# Substitutions in an antibody Fv against a helix-turn-helix regulator

The target was a helix-turn-helix transcriptional regulator from Candidatus Fermentithermobacillaceae bacterium.

Target sequence (residues cited without a prefix): MNRFSPSRLRTALQKSGMNQAELAGKMGVSRAALSRILRGLRSPNSRFIAALKRGFPNLPMEYFFEIRPPKEERPGRK

Starting Fv (heavy chain H: and light chain L:, each numbered sequentially): VH: QVQLQQSGAELMKPGASVKISCKSTGYSLTDFLMEWIKQRPGHGLEWIGEIIPKNGNTNYNEKFKGKATFTADTSSNTAYMQLSSLTFEDSAVYYCARNGPGIPLFFIDYWGQGTSVTVSS VL: DIVMTQSPSSLSASLGGRVTITCKASQDLSVVVGWYQHRPGKGPRLLIHYVSRLEPGIPSRFSGGGSGRDYSFNISNLEPEDIATYYCLQRDLTSTFGGGTKLEIK

In silico complex, binder last:
């Protein structure tokens, strides 16, 4: 099972040269929602995942999801 | 036409520093990342790190922290890499290379011609 | 840091033949894995991006695949212009090239 990776979103943001406000604007999401998802405090919903295409049109969605590690998987905690 | 023009070959002594330039033409430096790559004779390619010219932020391969320093001058469309405290292991061809169109794209599309640095006593 | 162990370091094959080059990562990777061709006297060029997607203008005789830690690259119907050194590259916050594979055509 693939899991959304806040760390990969943080890496993409860092390499883009955008700050959080710029990315939130480009995605059409609130800064607060983006901040919580970046910190791993909230799982993204389907609208947020679709908005990632606006923020990063040149990245495949698979980039943002980890292949589940066999021994280090942490189920369900948000 | 996109081109990355690097400065010429350098013959250096151990302990010195060298600064390599990479002038970009055909695009704006602030729209792309600049990668720096090392190739020693008989060895493959080794990623040194990158600079984000839009904001000046850098990411270094841990092996090259303290060895390489990247800067960018957006007004002259030129990126720079300085290598400090040169040793014989720093003898190599050094490439600048552009990360592909649109940020962030994680693939390299254009390369400079390379700059040969030779460290000898 | 992520290590990319590329095999073989060199190989020789016949025109019209097929070769396979592999890269094994020290940890599971994202889809940001590509394959580059470096011909003598030219800068490297991107052939395969996102593991298996051909760059525009690259012939379909080049292909790539893999997941997790194990990645492969294939050339079929070998042509003389395929003489080059080939590299895998993983990219995330940091980047790592494989050691390279020097291809000769006999």
């Amino acid at each position: 099972m693939n899991r959304f990776s806040p760390s990969r979103l943080r890496t993409a943001l860092q390499k883009s040269g955008m700050n959080q406000a710029e990315l939130a604007g480009k995605m059409g999401v609130s800064r607060a929602a983006l901040s919580r998802i970046l910190r791993g405090l909230r799982s993204p919903n389907s609208r947020f995942i679709a908005a990632l295409k606006r923020g990063f049109p040149n990245l495949p969605m698979e980039y943002f999801f980890e292949i589940r590690p066999p021994k280090e998987e942490r189920p369900g905690r948000k | 036409q996109v081109q990355l023009q690097q400065s010429g070959a350098e013959l250096m002594k151990p302990g010195a520093s060298v600064k390599i330039s990479c002038k970009s033409t055909g695009y704006s430096l602030t729209d792309f990342l600049m990668e720096w790559i090392k190739q020693r004779p008989g060895h493959g390619l080794e990623w040194i790190g990158e600079i984000i010219p839009k904001n000046g932020n850098t990411n270094y391969n841990e092996k090259f922290k303290g060895k390489a320093t990247f800067t960018a001058d957006t007004s002259s469309n030129t990126a720079y890499m300085q290598l400090s405290s040169l040793t014989f292991e720093d003898s190599a061809v050094y490439y600048c290379a552009r990360n592909g169109p649109g940020i962030p794209l994680f693939f390299i599309d254009y390369w400079g011609q390379g700059t040969s640095v030779t460290v000898s006593s | 840091d992520i290590v990319m162990t590329q095999s073989p370091s060199s190989l020789s094959a016949s025109l019209g033949g097929r070769v396979t080059i592999t890269c094994k990562a020290s940890q599971d990777l994202s889809v940001v894995v590509g394959w580059y061709q470096h011909r003598p006297g030219k800068g490297p060029r991107l052939l395969i991006h996102y593991v298996s997607r051909l760059e525009p203008g690259i012939p379909s005789r080049f292909s790539g695949g893999g997941s997790g830690r194990d990645y492969s690259f294939n050339i079929s119907n070998l042509e003389p212009e395929d003489i080059a050194t080939y590299y895998c590259l993983q990219r995330d916050l940091t980047s790592t090239f494989g050691g390279g594979t020097k291809l000769e055509i006999k």

All structures and effects on binding described here were computed, and none was measured in a laboratory.

## Step 1: H:N55Q/H:I103H/L:D92F

H:N55Q/H:I103H/L:D92F was predicted to weaken binding relative to the starting design. H:Q55 packed against G17, and position H:103 exchanged S16 for N58. In CDR-L3, L:F92 lay against R8, but the backbone hydrogen bond from this position to K15 disappeared, as did the packing of L:S30 on Y63. These losses may have outweighed the new contacts.

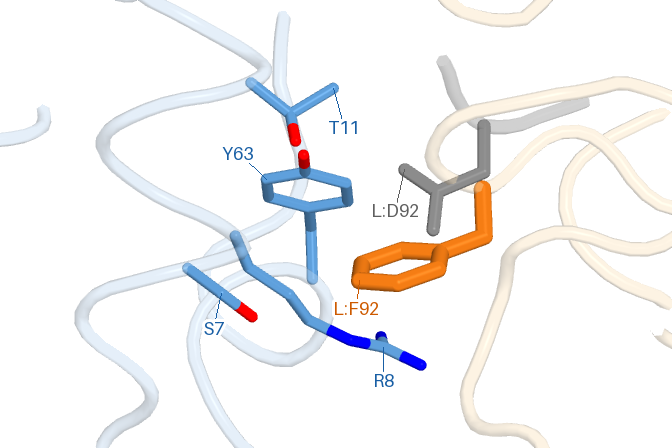
L:D92F near target R8, T11 and Y63, with the old side chain in gray, the new in orange and target residues in blue. Only one of the repeated predictions is pictured each time, with dashes for its possible hydrogen bonds; the text goes by what most predictions agree on, which may be fewer bonds.

## Step 2: H:E50Y/L:S30T/L:R53H

With H:E50Y/L:S30T/L:R53H, predicted affinity was lower. H:E50 in CDR-H2 had formed a salt bridge with K15, and tyrosine offered only packing, probably a poor exchange beside a positive charge. L:T30 left R8 and Y63 for I67, while L:H53 lost a marginal contact with P60.

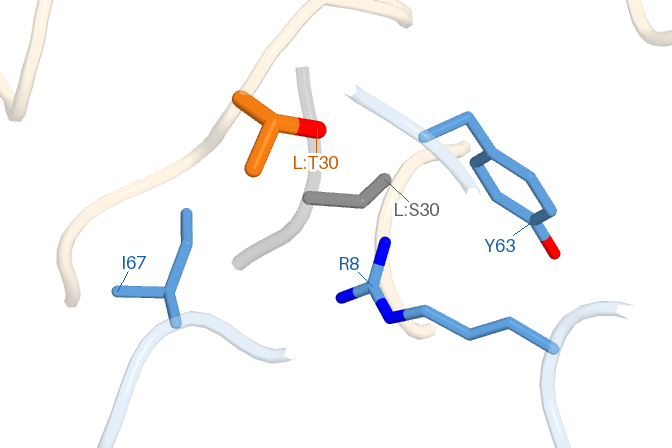
L:S30T with target R8, Y63 and I67.

## Step 3: H:K54W/L:Y50H

The H:K54W/L:Y50H variant was expected to be a much weaker binder. Histidine preserved the packing of CDR-L2 on P60 but lacked the tyrosine's hydrogen bond to the N58 backbone, perhaps because it was too short. H:W54 settled on G17, where the lysine had only grazed the surface, and H:L33 lost K15.

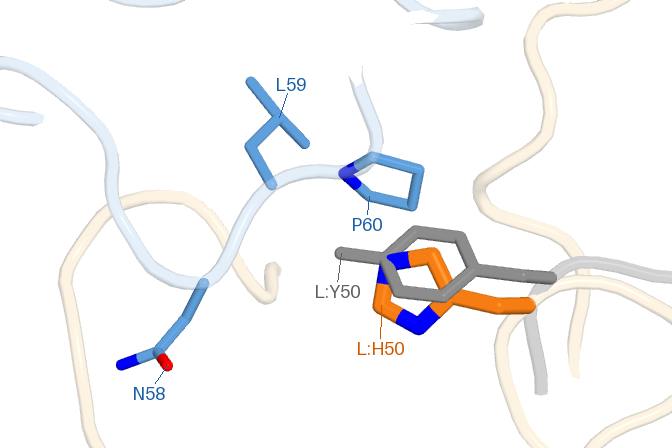
L:Y50H with target N58, L59 and P60.

## Step 4: H:I52V/H:G102I/H:P104Y

H:I52V/H:G102I/H:P104Y lowered predicted affinity. The shorter H:V52 no longer packed on K15. In CDR-H3, H:P104 had rested against K15, S16 and F56, whereas tyrosine found no stable partner. H:I102 reached S16 and other loop residues gained contacts, but the bond between L:Y50 and N58 was lost.

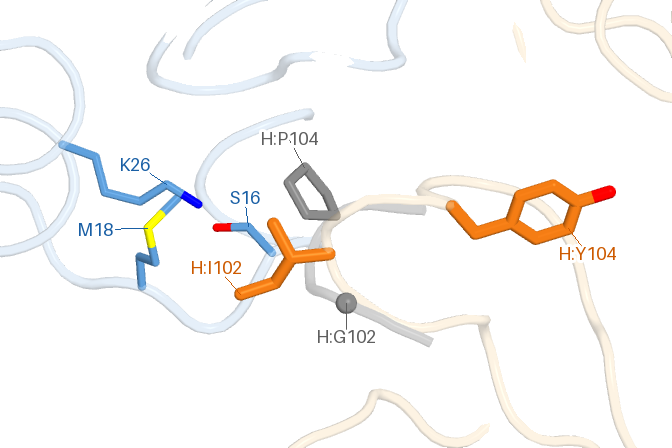
H:P104Y and H:G102I near target S16, M18 and K26, with the old binder superposed on the new pose.

## Step 5: H:L33E/H:P104W/H:F106K

H:L33E/H:P104W/H:F106K was predicted to weaken binding greatly, and the complex could not be modelled reliably. All three original residues had packed on K15, with H:F106 also covering L59 and Y63. Introducing charges and a bulky ring into this nonpolar cluster plausibly disrupted it.

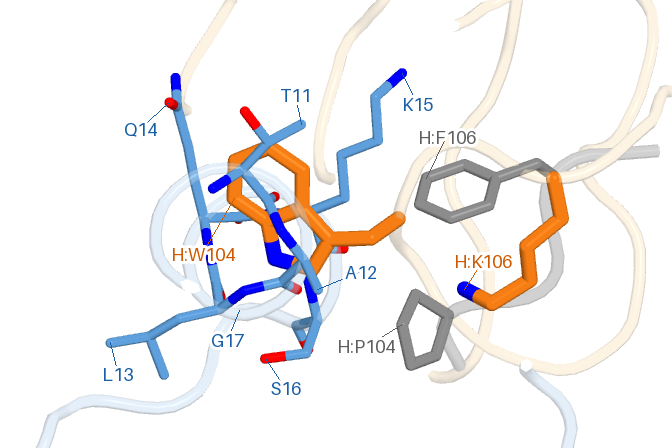
H:P104W and H:F106K superposed on the earlier pose, near target A12, K15 and S16.

## Step 6: L:L29Y/L:S30I/L:Y50K

Predicted affinity fell with L:L29Y/L:S30I/L:Y50K. In CDR-L1, L:Y29 made no lasting contact, and L:I30 traded packing on R8 and Y63 for a backbone hydrogen bond to R8 and packing on I67. L:V31 lost E62. Like histidine before it, L:K50 kept P60 but missed the N58 backbone.

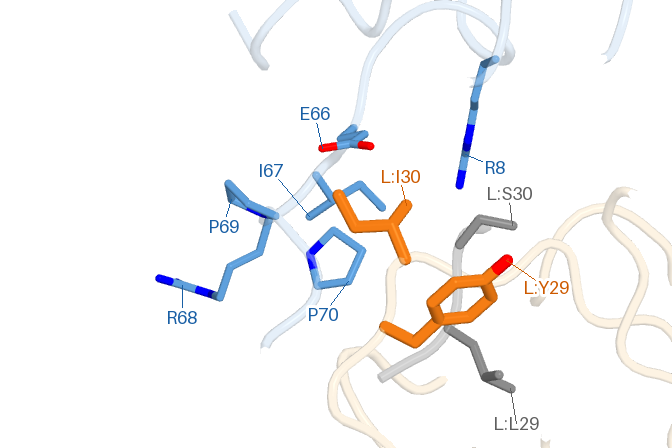
L:S30I and L:L29Y near target R8, E66 and I67, with the old binder superposed on the new pose.

## Step 7: H:N59Y/H:P104V/L:R53T

H:N59Y/H:P104V/L:R53T was expected to give a weaker binder. H:Y59 packed on Q14, and CDR-L3 gained contacts with S7 and Y63, while L:T53 made none. Valine at H:104 only brushed N58, and the loss of the proline's packing on K15, S16 and F56 may have been the larger effect.

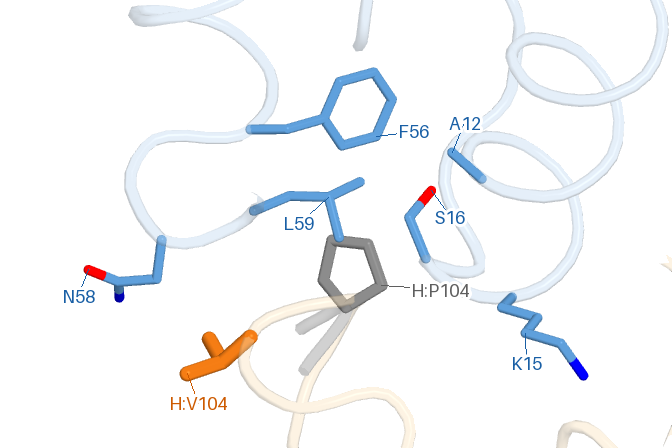
H:P104V with target K15, S16, F56 and N58.

## Step 8: H:E50D/L:V32F/L:L93Y

For H:E50D/L:V32F/L:L93Y, predicted affinity was far lower, and no trustworthy pose emerged. Aspartate may have been too short to preserve the K15 salt bridge. The aromatic rings could also have crowded sites where L:V32 had packed on Y63 and the L:L93 backbone had bonded to K15. The starting sequence remained the working design.

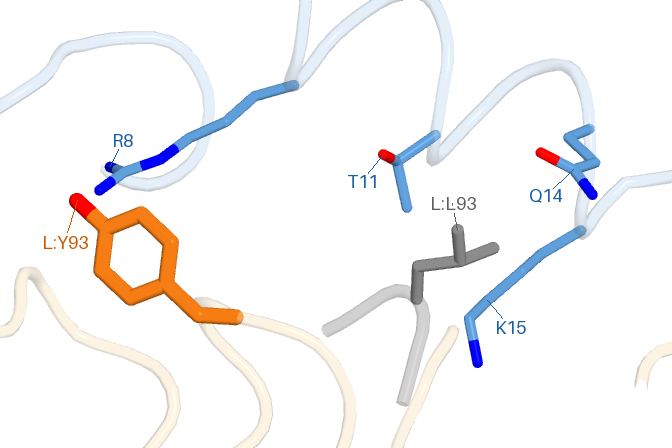
L:L93Y superposed on the earlier pose, near target R8, T11, Q14 and K15.

## Step 9: L:V32L/L:R91I

L:V32L/L:R91I was predicted to strengthen binding and became the working design. Leucine retained Y63 and extended to L59, a suitably nonpolar partner. L:R91 had held a positive charge close to K15, and isoleucine presumably relieved that repulsion while scarcely contacting the lysine. The gain came although H:F106 lost K15 and Y63, and neither substitution was tested alone.

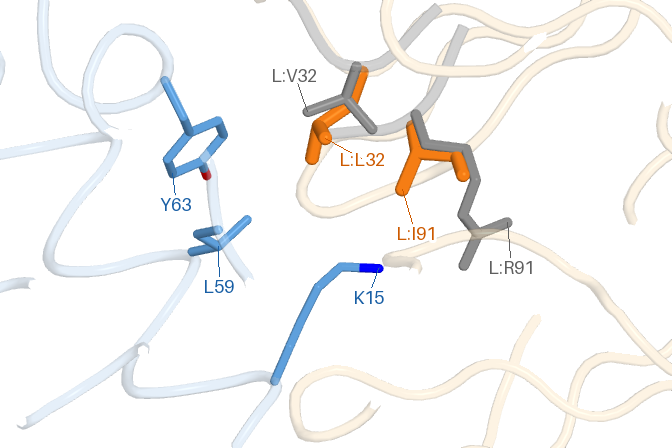
L:V32L and L:R91I with target K15, L59 and Y63.

## Step 10: H:G102L/L:V31I/L:L93V

H:G102L/L:V31I/L:L93V left predicted affinity essentially unchanged and was not retained. L:I31 added P60 to its contacts with E62 and Y63, whereas L:V93 kept T11 but gave up Q14. H:L102 merely skimmed S16, and H:F106 regained K15. Gains and losses may have cancelled.

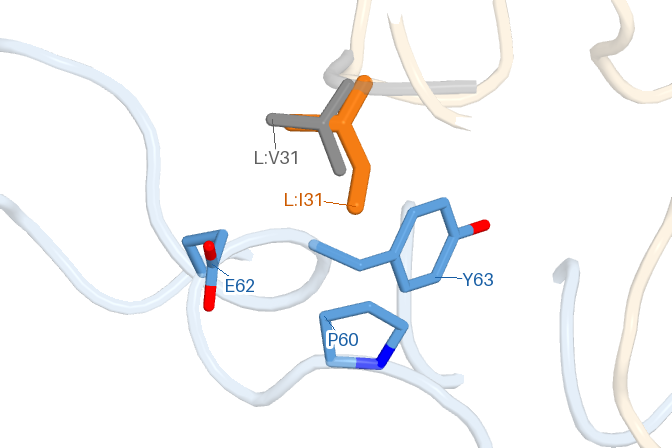
L:V31I with target P60, E62 and Y63.

## Step 11: H:N99G/H:P104S/H:F106W

The H:N99G/H:P104S/H:F106W variant was expected to be a stronger binder and replaced the working design. H:F106 had been packing only on L59, whereas the larger tryptophan also covered A12, F56 and N58, a possible source of the gain. H:P104 had by then lost its stable contacts, so serine displaced little. Position H:99 had no steady partner before or after, and any effect there was presumably indirect.

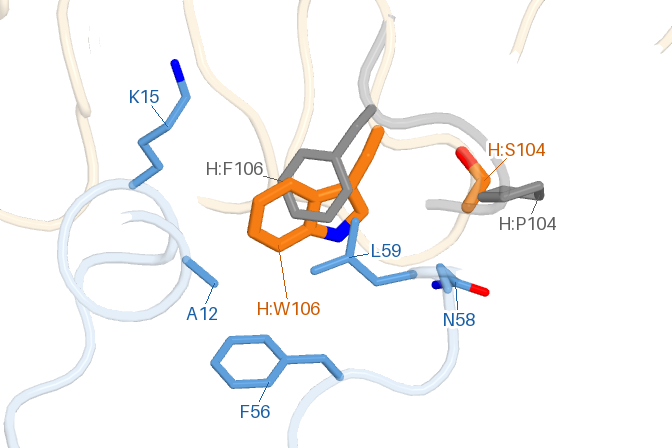
H:F106W and H:P104S with target A12, F56, N58 and L59.

## Step 12: H:I52F/L:D28L/L:Y50R

H:I52F/L:D28L/L:Y50R sharply reduced predicted affinity. H:F52 lay on S16 and G17 instead of K15, and nearby H:K54 lost the G17 packing and E22 salt bridge it had made in the working design. L:R50 kept P60 but not the hydrogen bond to N58. New packing, including L:L28 on I67, apparently did not compensate.

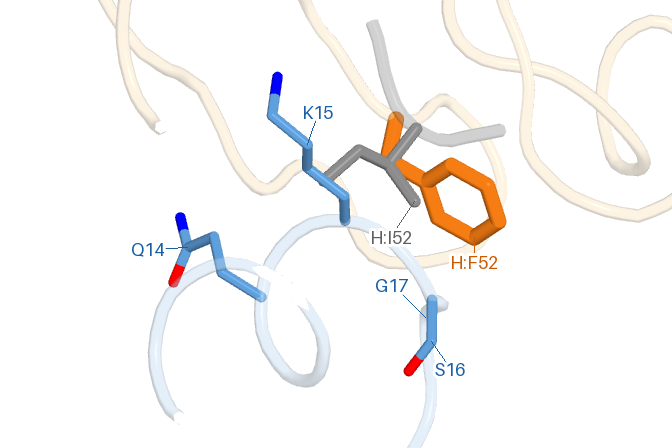
H:I52F with target Q14, K15, S16 and G17.

## Step 13: H:L33Y/H:S104G

H:L33Y/H:S104G was predicted to weaken binding. In CDR-H1, tyrosine kept the packing on K15 and added a hydrogen bond to its backbone, and L:R53 gained a salt bridge with E62. However, H:I52 lost K15 and H:K54 lost G17 and E22, suggesting that the ring disturbed CDR-H2. Glycine, like serine, only grazed N58.

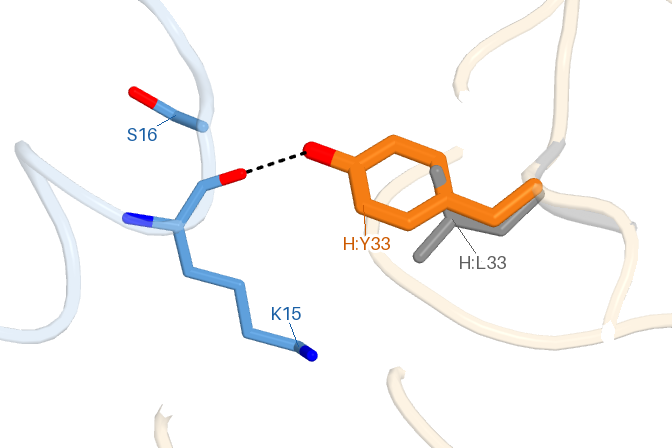
H:L33Y near target K15 and S16, with the old binder superposed on the new pose.

## Step 14: H:N55I/L:L32A/L:I91V

With H:N55I/L:L32A/L:I91V, a much weaker binder was expected. Alanine lost the leucine's packing on L59 and Y63, probably leaving a gap, and both L:Y50 and H:W106 let go of N58. H:I55 and L:V91 remained as marginal to the interface as their predecessors.

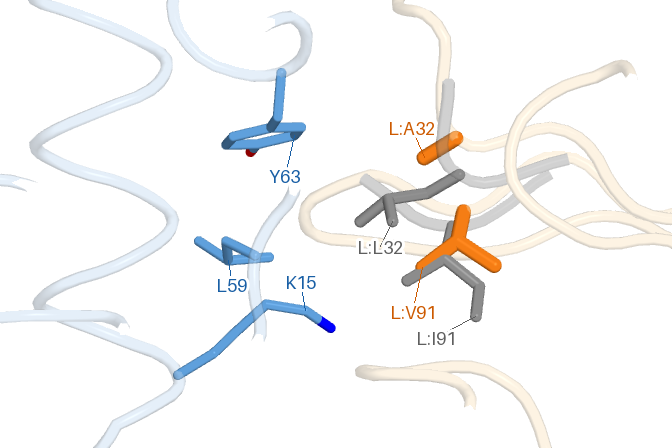
L:L32A and L:I91V with target K15, L59 and Y63.

## Step 15: H:P101L/H:S104P/H:W106F

H:P101L/H:S104P/H:W106F raised predicted affinity and was carried forward, restoring the original residues at H:104 and H:106. H:P101 had packed on K15 and S16, whereas H:L101 made a backbone hydrogen bond to N58, and H:L105 also gained N58. Removing the proline, which lacks a backbone NH, may have let CDR-H3 settle there. H:F106 packed on A12 and K15, and H:P104 had no stable contact. The gain came despite L:L32 losing L59 and L:L93 losing its bond to K15.

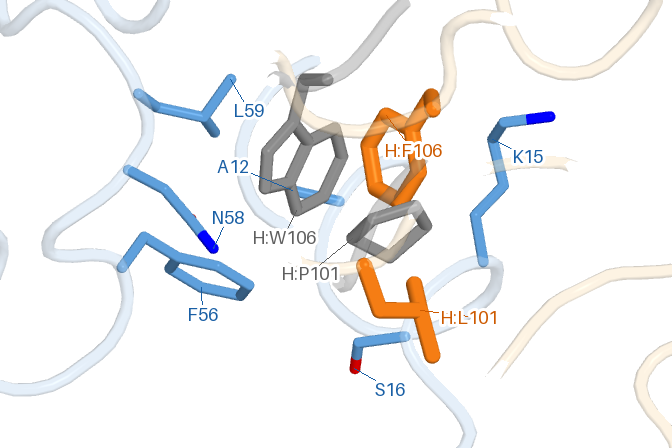
H:W106F and H:P101L with target A12, K15, S16 and N58.

## Step 16: L:S30E/L:L32R/L:I91L

L:S30E/L:L32R/L:I91L was predicted to weaken binding severely, and the pose shifted. L:E30 formed a salt bridge with R8 but sat near the like-charged E66. L:R32 abandoned Y63 and approached R8, probably adding repulsion. L:L91 had no steady contact, and CDR-H3 lost packing on A12 and N58.

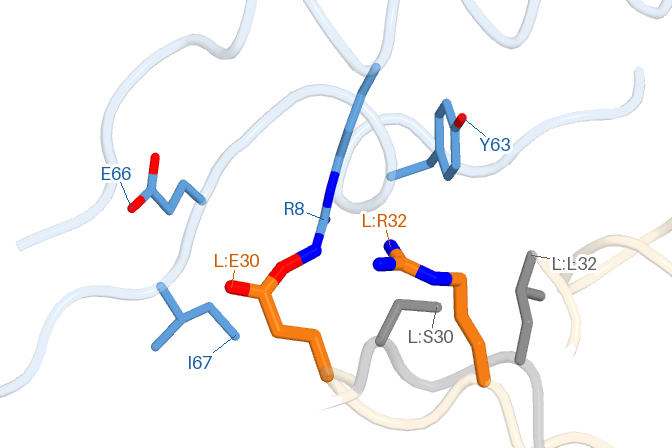
L:S30E and L:L32R near target R8, Y63 and E66, with the old binder superposed on the new pose.

## The final design

The best design came from step 15 and differed from the start by H:N99G/H:P101L/L:V32L/L:R91I. Its interface was modelled with confidence, and its predicted affinity was far higher.

Final sequence: VH: QVQLQQSGAELMKPGASVKISCKSTGYSLTDFLMEWIKQRPGHGLEWIGEIIPKNGNTNYNEKFKGKATFTADTSSNTAYMQLSSLTFEDSAVYYCARGGLGIPLFFIDYWGQGTSVTVSS VL: DIVMTQSPSSLSASLGGRVTITCKASQDLSVLVGWYQHRPGKGPRLLIHYVSRLEPGIPSRFSGGGSGRDYSFNISNLEPEDIATYYCLQIDLTSTFGGGTKLEIK

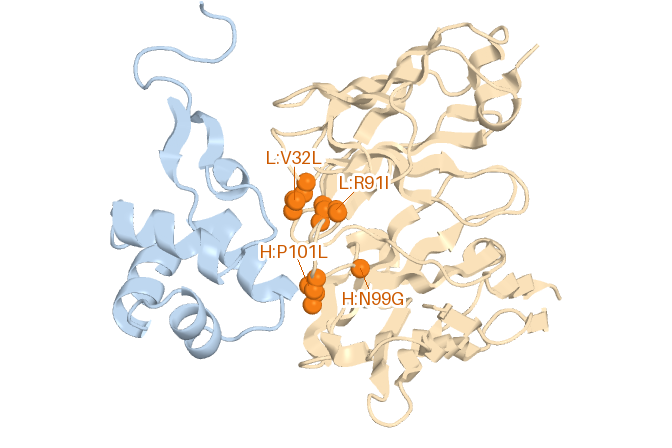
The final complex, with the target in pale blue, the binder in pale orange and side chains that differ from the start as orange spheres.

## What the predictions favored

Because substitutions were tested in groups, these preferences remain inferences. Around K15, the predictions favored a glutamate at H:50, nonpolar packing from H:I52 and an aromatic residue at H:106, a backbone hydrogen bond from L:D92, and uncharged isoleucine at L:91. Nearby, H:K54 paired with E22, H:N59 bonded to Q14, and L:L93 covered T11 and Q14.

At N58, they favored hydrogen bonds from L:Y50 and the backbones of H:L101 and H:G102, supported by packing from H:I103 and H:L105. The adjoining L59, P60 and Y63 surface suited medium-sized aliphatic residues at H:105, L:31 and L:32, with a small serine at L:30 against R8 and Y63.

The predictions disfavored replacing H:E50 or L:Y50, placing positive charge near K15 or R8, and putting a tiny, aromatic or charged residue at L:32. New contacts at the edge generally did not pay for lost ones around K15, N58 and Y63.